Scientist: This site on a Dyadobacter RelE/ParE family toxin mixes charged side chains with aromatic rings. How does an antibody Fv cover the greasy parts while compensating for the water that the charges lose?

The target is: MAAYRLKFTPEAILDISEASEYYESEKPGLGRRFKALVKGKLILIKESPLIYEVKYGDVRFAMVDFFPYSIHFTVNSPAHIIQVHAVLCQYRNPSKFWKGFDS

The starting Fv is: VH: QVQLVQSGAEVKKPGASVKVSCKASGYTLEQGDINWVRQAPGQGLEWMGWIEPVPGTTNYAQKVQGRVTMTADTSTSTAYMDLRSLRSDDTAVYYCARDDFRTHILAMDVWGQGTTVTVSS VL: DIVMTQTPLSLSVTPGQPASISCKSSQSVVNSFGINKLYWYLQKPGQPPQLLIYKASNRFSGVPDRFSGSGSGTDFTLKISRVEAEDVGIYYCMQALNGRYTFGQGTKVEIK

The two are predicted to dock like this:
């Protein structure tokens, strides 16, 4: 069994850090908990990437446990690479939670 | 239907302890924290602390620090508040209340029915 | 801890008339994301508290639109545009900054 490697876009890295900072601003330790659950889901994706449903084109979504976020990734099976493109909030207007200003 | 159902009324003597239970249904206990809030007769609301059910992290109000222990058992979906060295001014209704990490509220949105604890000689 | 001060502490209102409750904090309740961590609760007689307004101005699900919250920083207001008999009870503001909560003293609202 060949192991997949995870690769991240700059946008996905920023997504994770911004969400973590937001949750930490709500409650001490909550940002750390969010990142731990993202990491846990990434481990599961790495082990079995193809069980996750393709939603658009070749992009697959996996839900982060307990938080309203999903991990968006593609799988290059021949190269054994998983490209993480984004980690996005499922609410219609995610900035509304954080700042309440933009649509 | 999200519900928090608490244990029944307690009568205690000074120096004893009390343990109040709070059973959650309609959601997964790991999704948020459980807060404990008390209300002495004719008085306002007083936050006592919260517990994050996993991994069990607590944050206690200074007034009760050292006398309170909050725990949670995810296998039974139940949170507990244990208050020791009871005094007559601990006479109050004790509420549990949850927040939910999946909502945009992130504060107490669902409350239990309350548990009356009476401390008298 | 942040002290929350409500005024008035008691309010007697003719049905159909407006009511206004002030809540002032001893320091800003704005978090690092610019969010006012200020909440309003109603405790009806014989009931547990129920959430009315979250993050200063957002009505909780099922709360009538006659309730509105406003303010920022240290000064907040709850308004009831037309008080009804079912609105009787004690209103509390609460701050939730940094995961530590404090309530105001409460404002008792009665029908005159």

Colleague: Every structure and binding verdict here comes from computation, not measurement. Numbering runs sequentially along each chain. Binder residues are marked VH or VL, and unmarked ones are the target's.

Scientist: Take isoleucine in place of VH Leu29, which has no steady contact, and phenylalanine in place of VH Glu52, which salt-bridges Arg33. Do they push affinity up or down?

Colleague: Up, in the prediction, so this variant becomes the reference we build on. The isoleucine makes no steady contact either, while the ring lies against Lys27, Gly29 and Leu30. That packing may outweigh the lost salt bridge, though the two replacements aren't separated.

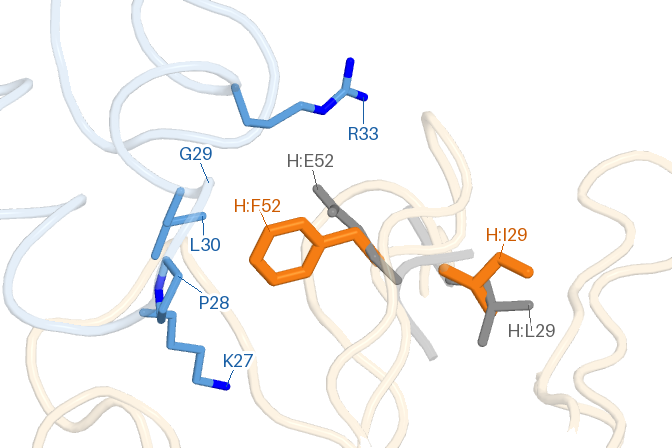
Phenylalanine in place of VH Glu52 and isoleucine in place of VH Leu29, with old side chains gray, new ones orange, and target residues, including Lys27, Leu30 and Arg33, blue. The close-ups each come from a single predicted structure, whose polar contacts are dashed; the text follows the consensus of the predictions, so the two can differ.

Scientist: VH Val54 touches Arg33 and bonds to it through its backbone; VL Phe33 rests on Glu21, Tyr22 and Ser25. Does tyrosine in place of each improve binding, or is it a liability?

Colleague: Neither; the pair is predicted to be neutral, and the reference stands. VH Tyr54 keeps only the backbone bond. VL Tyr33 hydrogen-bonds to Tyr22's backbone and trades Glu21 and Ser25 for Trp98. Gains and losses probably cancel.

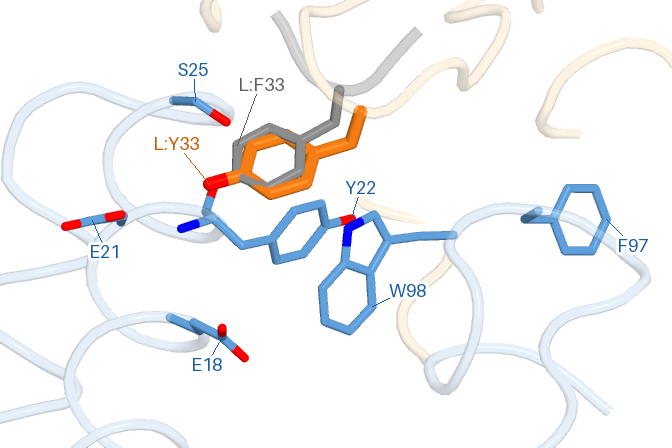
Tyrosine in place of VL Phe33, with target Glu21, Tyr22, Ser25 and Trp98.

Scientist: Consider tyrosine in place of VH Glu30, which touches Phe66, and asparagine in place of VH Phe52, which covers Lys27, Gly29 and Leu30. Is recognition compromised?

Colleague: Yes, severely in the model, so neither stays. The tyrosine still meets Phe66, but the asparagine only grazes Arg33. Losing the ring's packing is a plausible cause.

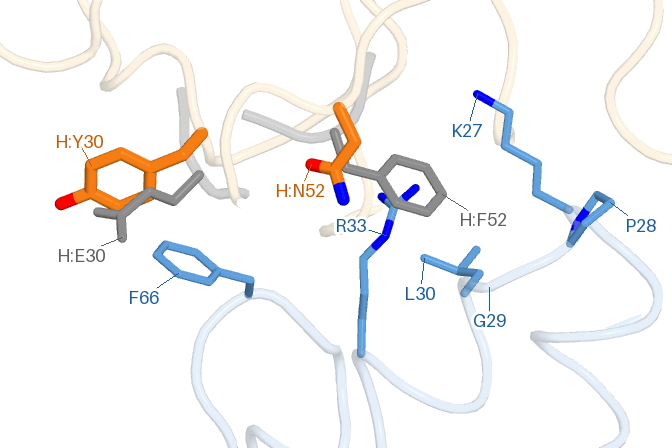
Asparagine in place of VH Phe52 and tyrosine in place of VH Glu30, with target Lys27, Leu30, Arg33 and Phe66.

Scientist: VH Pro55 just brushes Arg33. Tell me whether arginine in its place raises, lowers or preserves binding.

Colleague: It lowers predicted binding, so proline stays. Arginine finds no steady partner, and the backbone bond from VH Val54 to Arg33 disappears. Proline may hold the loop in shape for that bond.

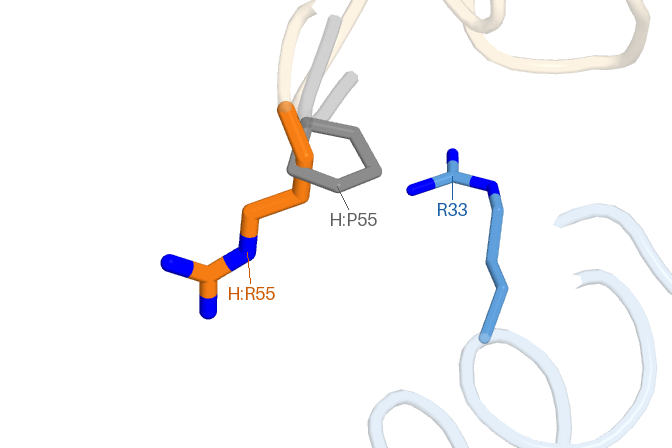
Arginine in place of VH Pro55, with target Arg33.

Scientist: VH Asp33 forms a salt bridge with Lys27. Which way does serine in its place push affinity?

Colleague: Up, as computed, making this the reference. Serine hydrogen-bonds to Lys27, and VH His104 and VL Phe33 gain packing elsewhere. Since VH Asp99 already pairs with that lysine, a small neutral partner may cost less to bury than a second acid.

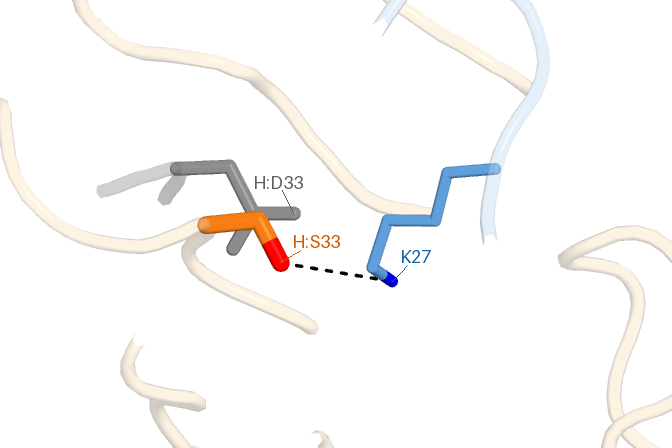
Serine in place of VH Asp33, with target Lys27.

Scientist: Is tyrosine in place of VH Pro55, at the edge of Arg33, an improvement or a liability?

Colleague: A large predicted liability, and it is dropped. Tyrosine lies against Arg32 and Arg33 and bonds to the latter's backbone, yet VH Val54 again loses its bond. Added contacts apparently can't replace the shape proline gives.

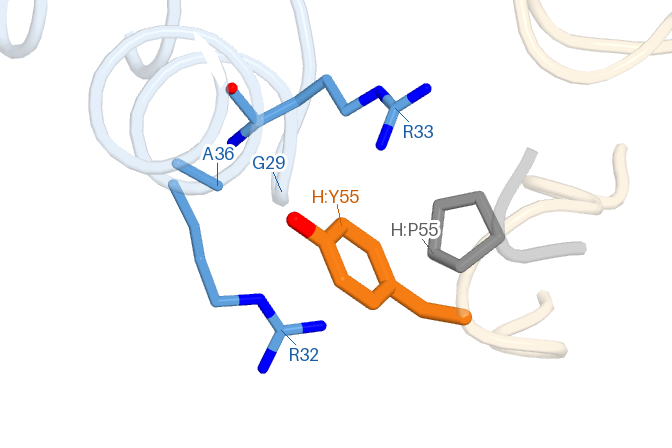
Tyrosine in place of VH Pro55, with target Arg32 and Arg33.

Scientist: VH Phe101 contacts Leu30 and Phe67, and VH Leu106 contacts Tyr22 and Glu26. Does leucine in place of the first, with tyrosine in place of the second, compromise recognition?

Colleague: Yes, modelled recognition falls sharply, and the reference holds. The leucine misses Phe67, while the tyrosine leaves Tyr22 for Tyr23 and Leu30. VL Gly99 also loses its backbone bond to Glu26. Either size change could disturb a close fit.

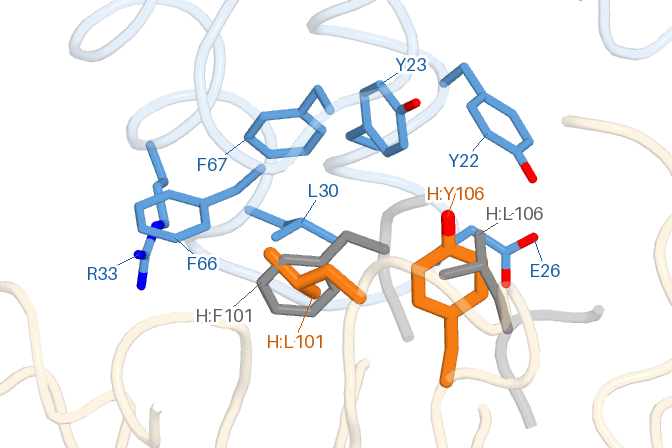
Leucine in place of VH Phe101 and tyrosine in place of VH Leu106, with target Tyr22, Tyr23, Leu30 and Phe67.

Scientist: Take tyrosine in place of VH Gln31, which sits against Phe66, and proline in place of VL Ser32, which skims Ser25. Is binding raised, lowered or preserved?

Colleague: Greatly lowered, in the prediction, so both are discarded. The contacts are essentially unchanged and don't explain it.

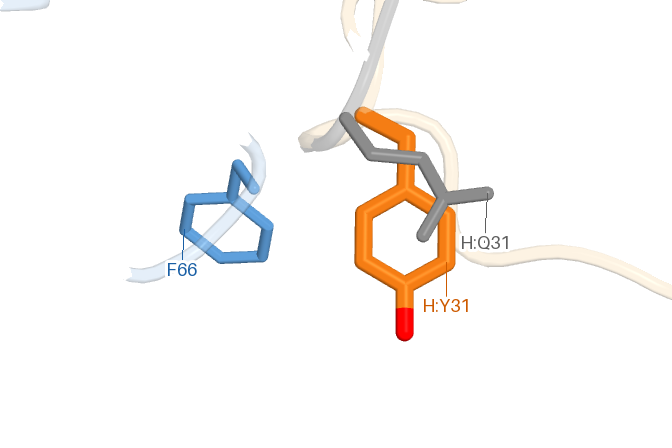
Tyrosine in place of VH Gln31, with target Phe66.

Scientist: VH Ser33 hydrogen-bonds to Lys27, and VH Asn59 grazes Pro28. Would you expect tryptophan in place of each to move affinity up or down?

Colleague: Far down, as modelled, and neither is kept. No reliable binding arrangement emerges, so crowding near Lys27 is only a guess.

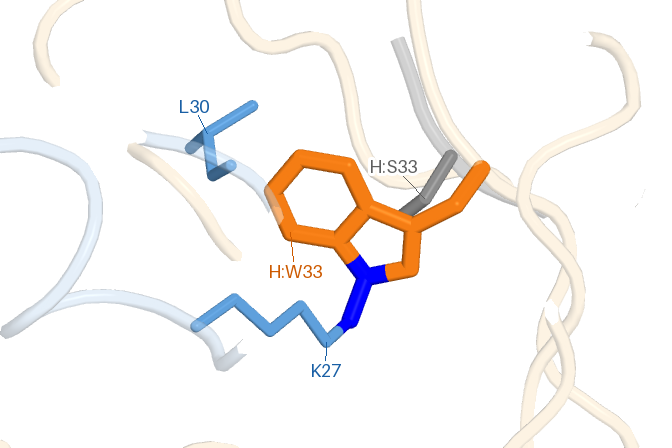
Tryptophan in place of VH Ser33, with target Lys27 and Leu30.

Scientist: What about lysine in place of VH Arg102, which touches Phe66, and proline in place of VH His104, which touches Phe97 and Gly100? Improvement or liability?

Colleague: They improve predicted binding and give us a new reference. Both retain those contacts, while VH Leu106 gains Tyr23 and VL Lys37 settles against Glu26. Proline may steady the loop, but the lysine could also contribute.

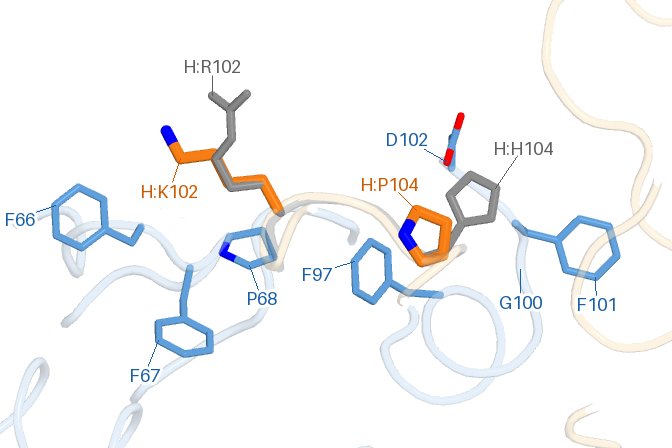
Proline in place of VH His104 and lysine in place of VH Arg102, with target Phe66, Phe97 and Gly100.

Scientist: VH Leu106 now meets Tyr22, Tyr23 and Glu26, while VL Asn31 brushes Ser25 and Glu26. Does isoleucine in place of that leucine, with serine in place of that asparagine, compromise recognition?

Colleague: Yes, the computed loss is large, so the reference remains. Neither new residue holds a steady contact, although VH Ile105 picks up Tyr23 and Glu26. Isoleucine's branching near the backbone may shift the loop, but the serine could share the blame.

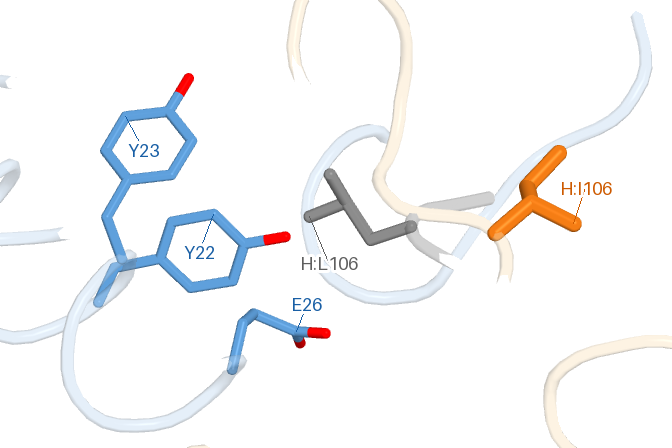
Isoleucine in place of VH Leu106, with target Tyr22, Tyr23 and Glu26.

Scientist: Consider tryptophan in place of VH Glu30, against Phe66, and valine in place of VH Thr103, which scarcely reaches Phe97. Do they raise, lower or preserve binding?

Colleague: They lower predicted binding steeply and are set aside. Each touches what its predecessor does, leaving the loss unexplained.

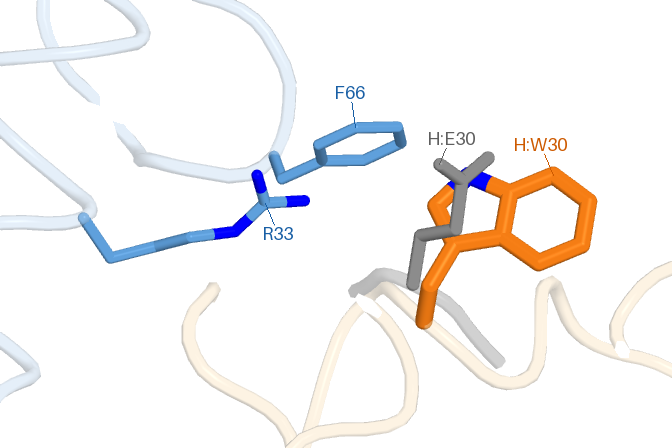
Tryptophan in place of VH Glu30, with target Arg33 and Phe66.

Scientist: Now isoleucine in place of VH Thr103, near Phe97, and tyrosine in place of VL Gly99, bonded backbone to backbone with Glu26. Does affinity go up or down?

Colleague: Sharply down in the model, so neither carries forward. The predicted complex is too uncertain for reading contacts. Perhaps that close backbone approach leaves no room for a ring.

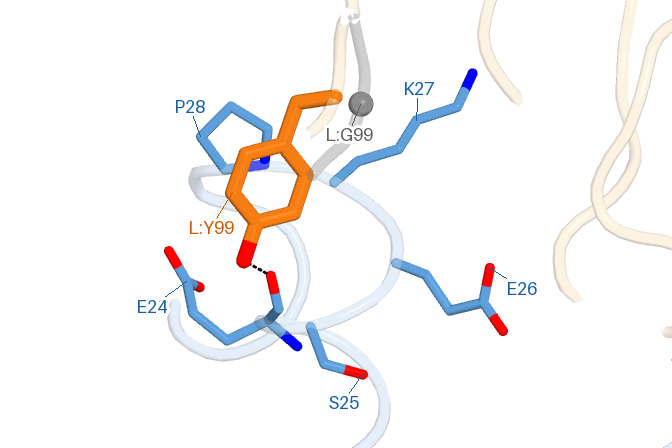
Tyrosine in place of VL Gly99, with target Ser25, Glu26 and Lys27.

Scientist: VH Asn35 lightly touches Lys27. Does glutamine in its place help binding or hinder it?

Colleague: Neither; it's computed as about neutral, and asparagine stays. The longer amide also just brushes Lys27, so it probably adds little.

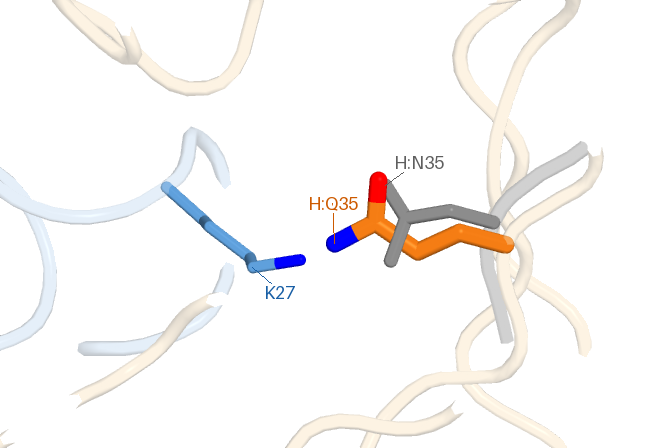
Glutamine in place of VH Asn35, with target Lys27.

Scientist: Take glutamate in place of VH Phe52, on Lys27, Gly29 and Leu30, and arginine in place of VH Lys102, on Phe66. Does restoring these starting residues compromise recognition?

Colleague: Yes, predicted recognition suffers greatly, and the reference stands. Arginine keeps Phe66, but glutamate only skims Lys27, Leu30 and Arg33. As with asparagine there, the missing ring is the likely cause, though neither variant isolates it.

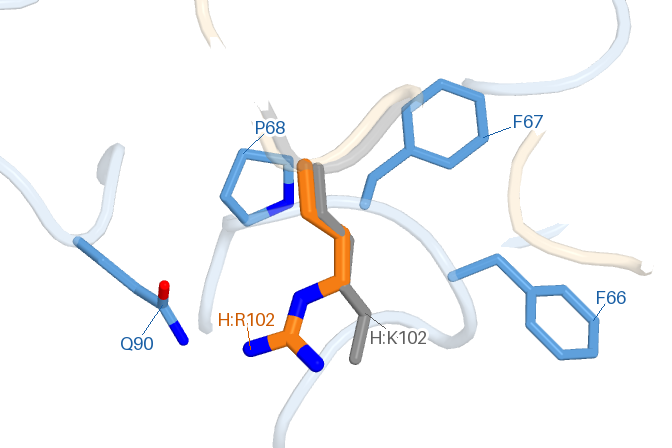
Arginine in place of VH Lys102, with target Phe66, Phe67, Pro68 and Gln90.

Scientist: Which design comes out best overall?

Colleague: The one carrying VH Ile29, VH Ser33, VH Phe52, VH Lys102 and VH Pro104, with VL unchanged. It is predicted to bind far better than the start, with a confidently modelled interface.

Its sequence is: VH: QVQLVQSGAEVKKPGASVKVSCKASGYTIEQGSINWVRQAPGQGLEWMGWIFPVPGTTNYAQKVQGRVTMTADTSTSTAYMDLRSLRSDDTAVYYCARDDFKTPILAMDVWGQGTTVTVSS VL: DIVMTQTPLSLSVTPGQPASISCKSSQSVVNSFGINKLYWYLQKPGQPPQLLIYKASNRFSGVPDRFSGSGSGTDFTLKISRVEAEDVGIYYCMQALNGRYTFGQGTKVEIK

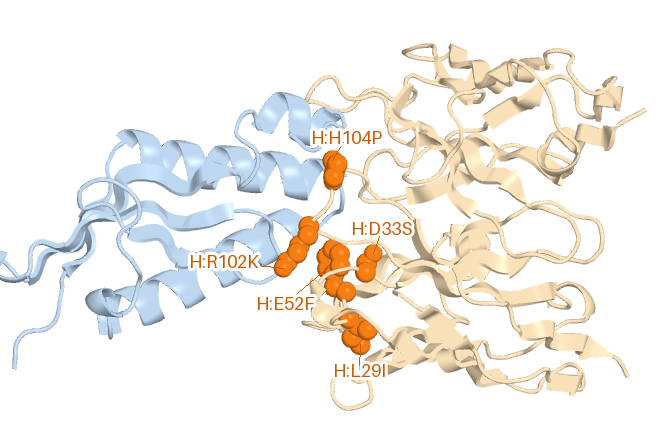
The whole final complex, with the target pale blue, the binder pale orange and side chains that differ from the start as orange spheres.

Scientist: So what does this target want from a binder?

Colleague: The predictions favor surrounding Lys27 with the rings of VH Trp50 and VH Phe52, the charge of VH Asp99, and neutral hydrogen bonds from VH Ser33 and VL Tyr101. Glu26 takes positive partners, VL Lys37 and VL Lys55, plus the backbone of VL Gly99.

They also favor closely fitted nonpolar groups: VH Phe101 on Leu30 and Phe67, VH Leu106 on Tyr22 and Tyr23, VH Pro104 on Phe97, and a ring at VL position 33 against Tyr22 and Trp98. VH Pro55 seems to support the neighboring backbone bond to Arg33.

They argue against replacing that proline or putting a polar residue at VH position 52. More tentatively, since those replacements come in pairs, they disfavor reshaping VH Phe101 or VH Leu106, and adding large rings at VH positions 30, 31 and 33 or VL position 99.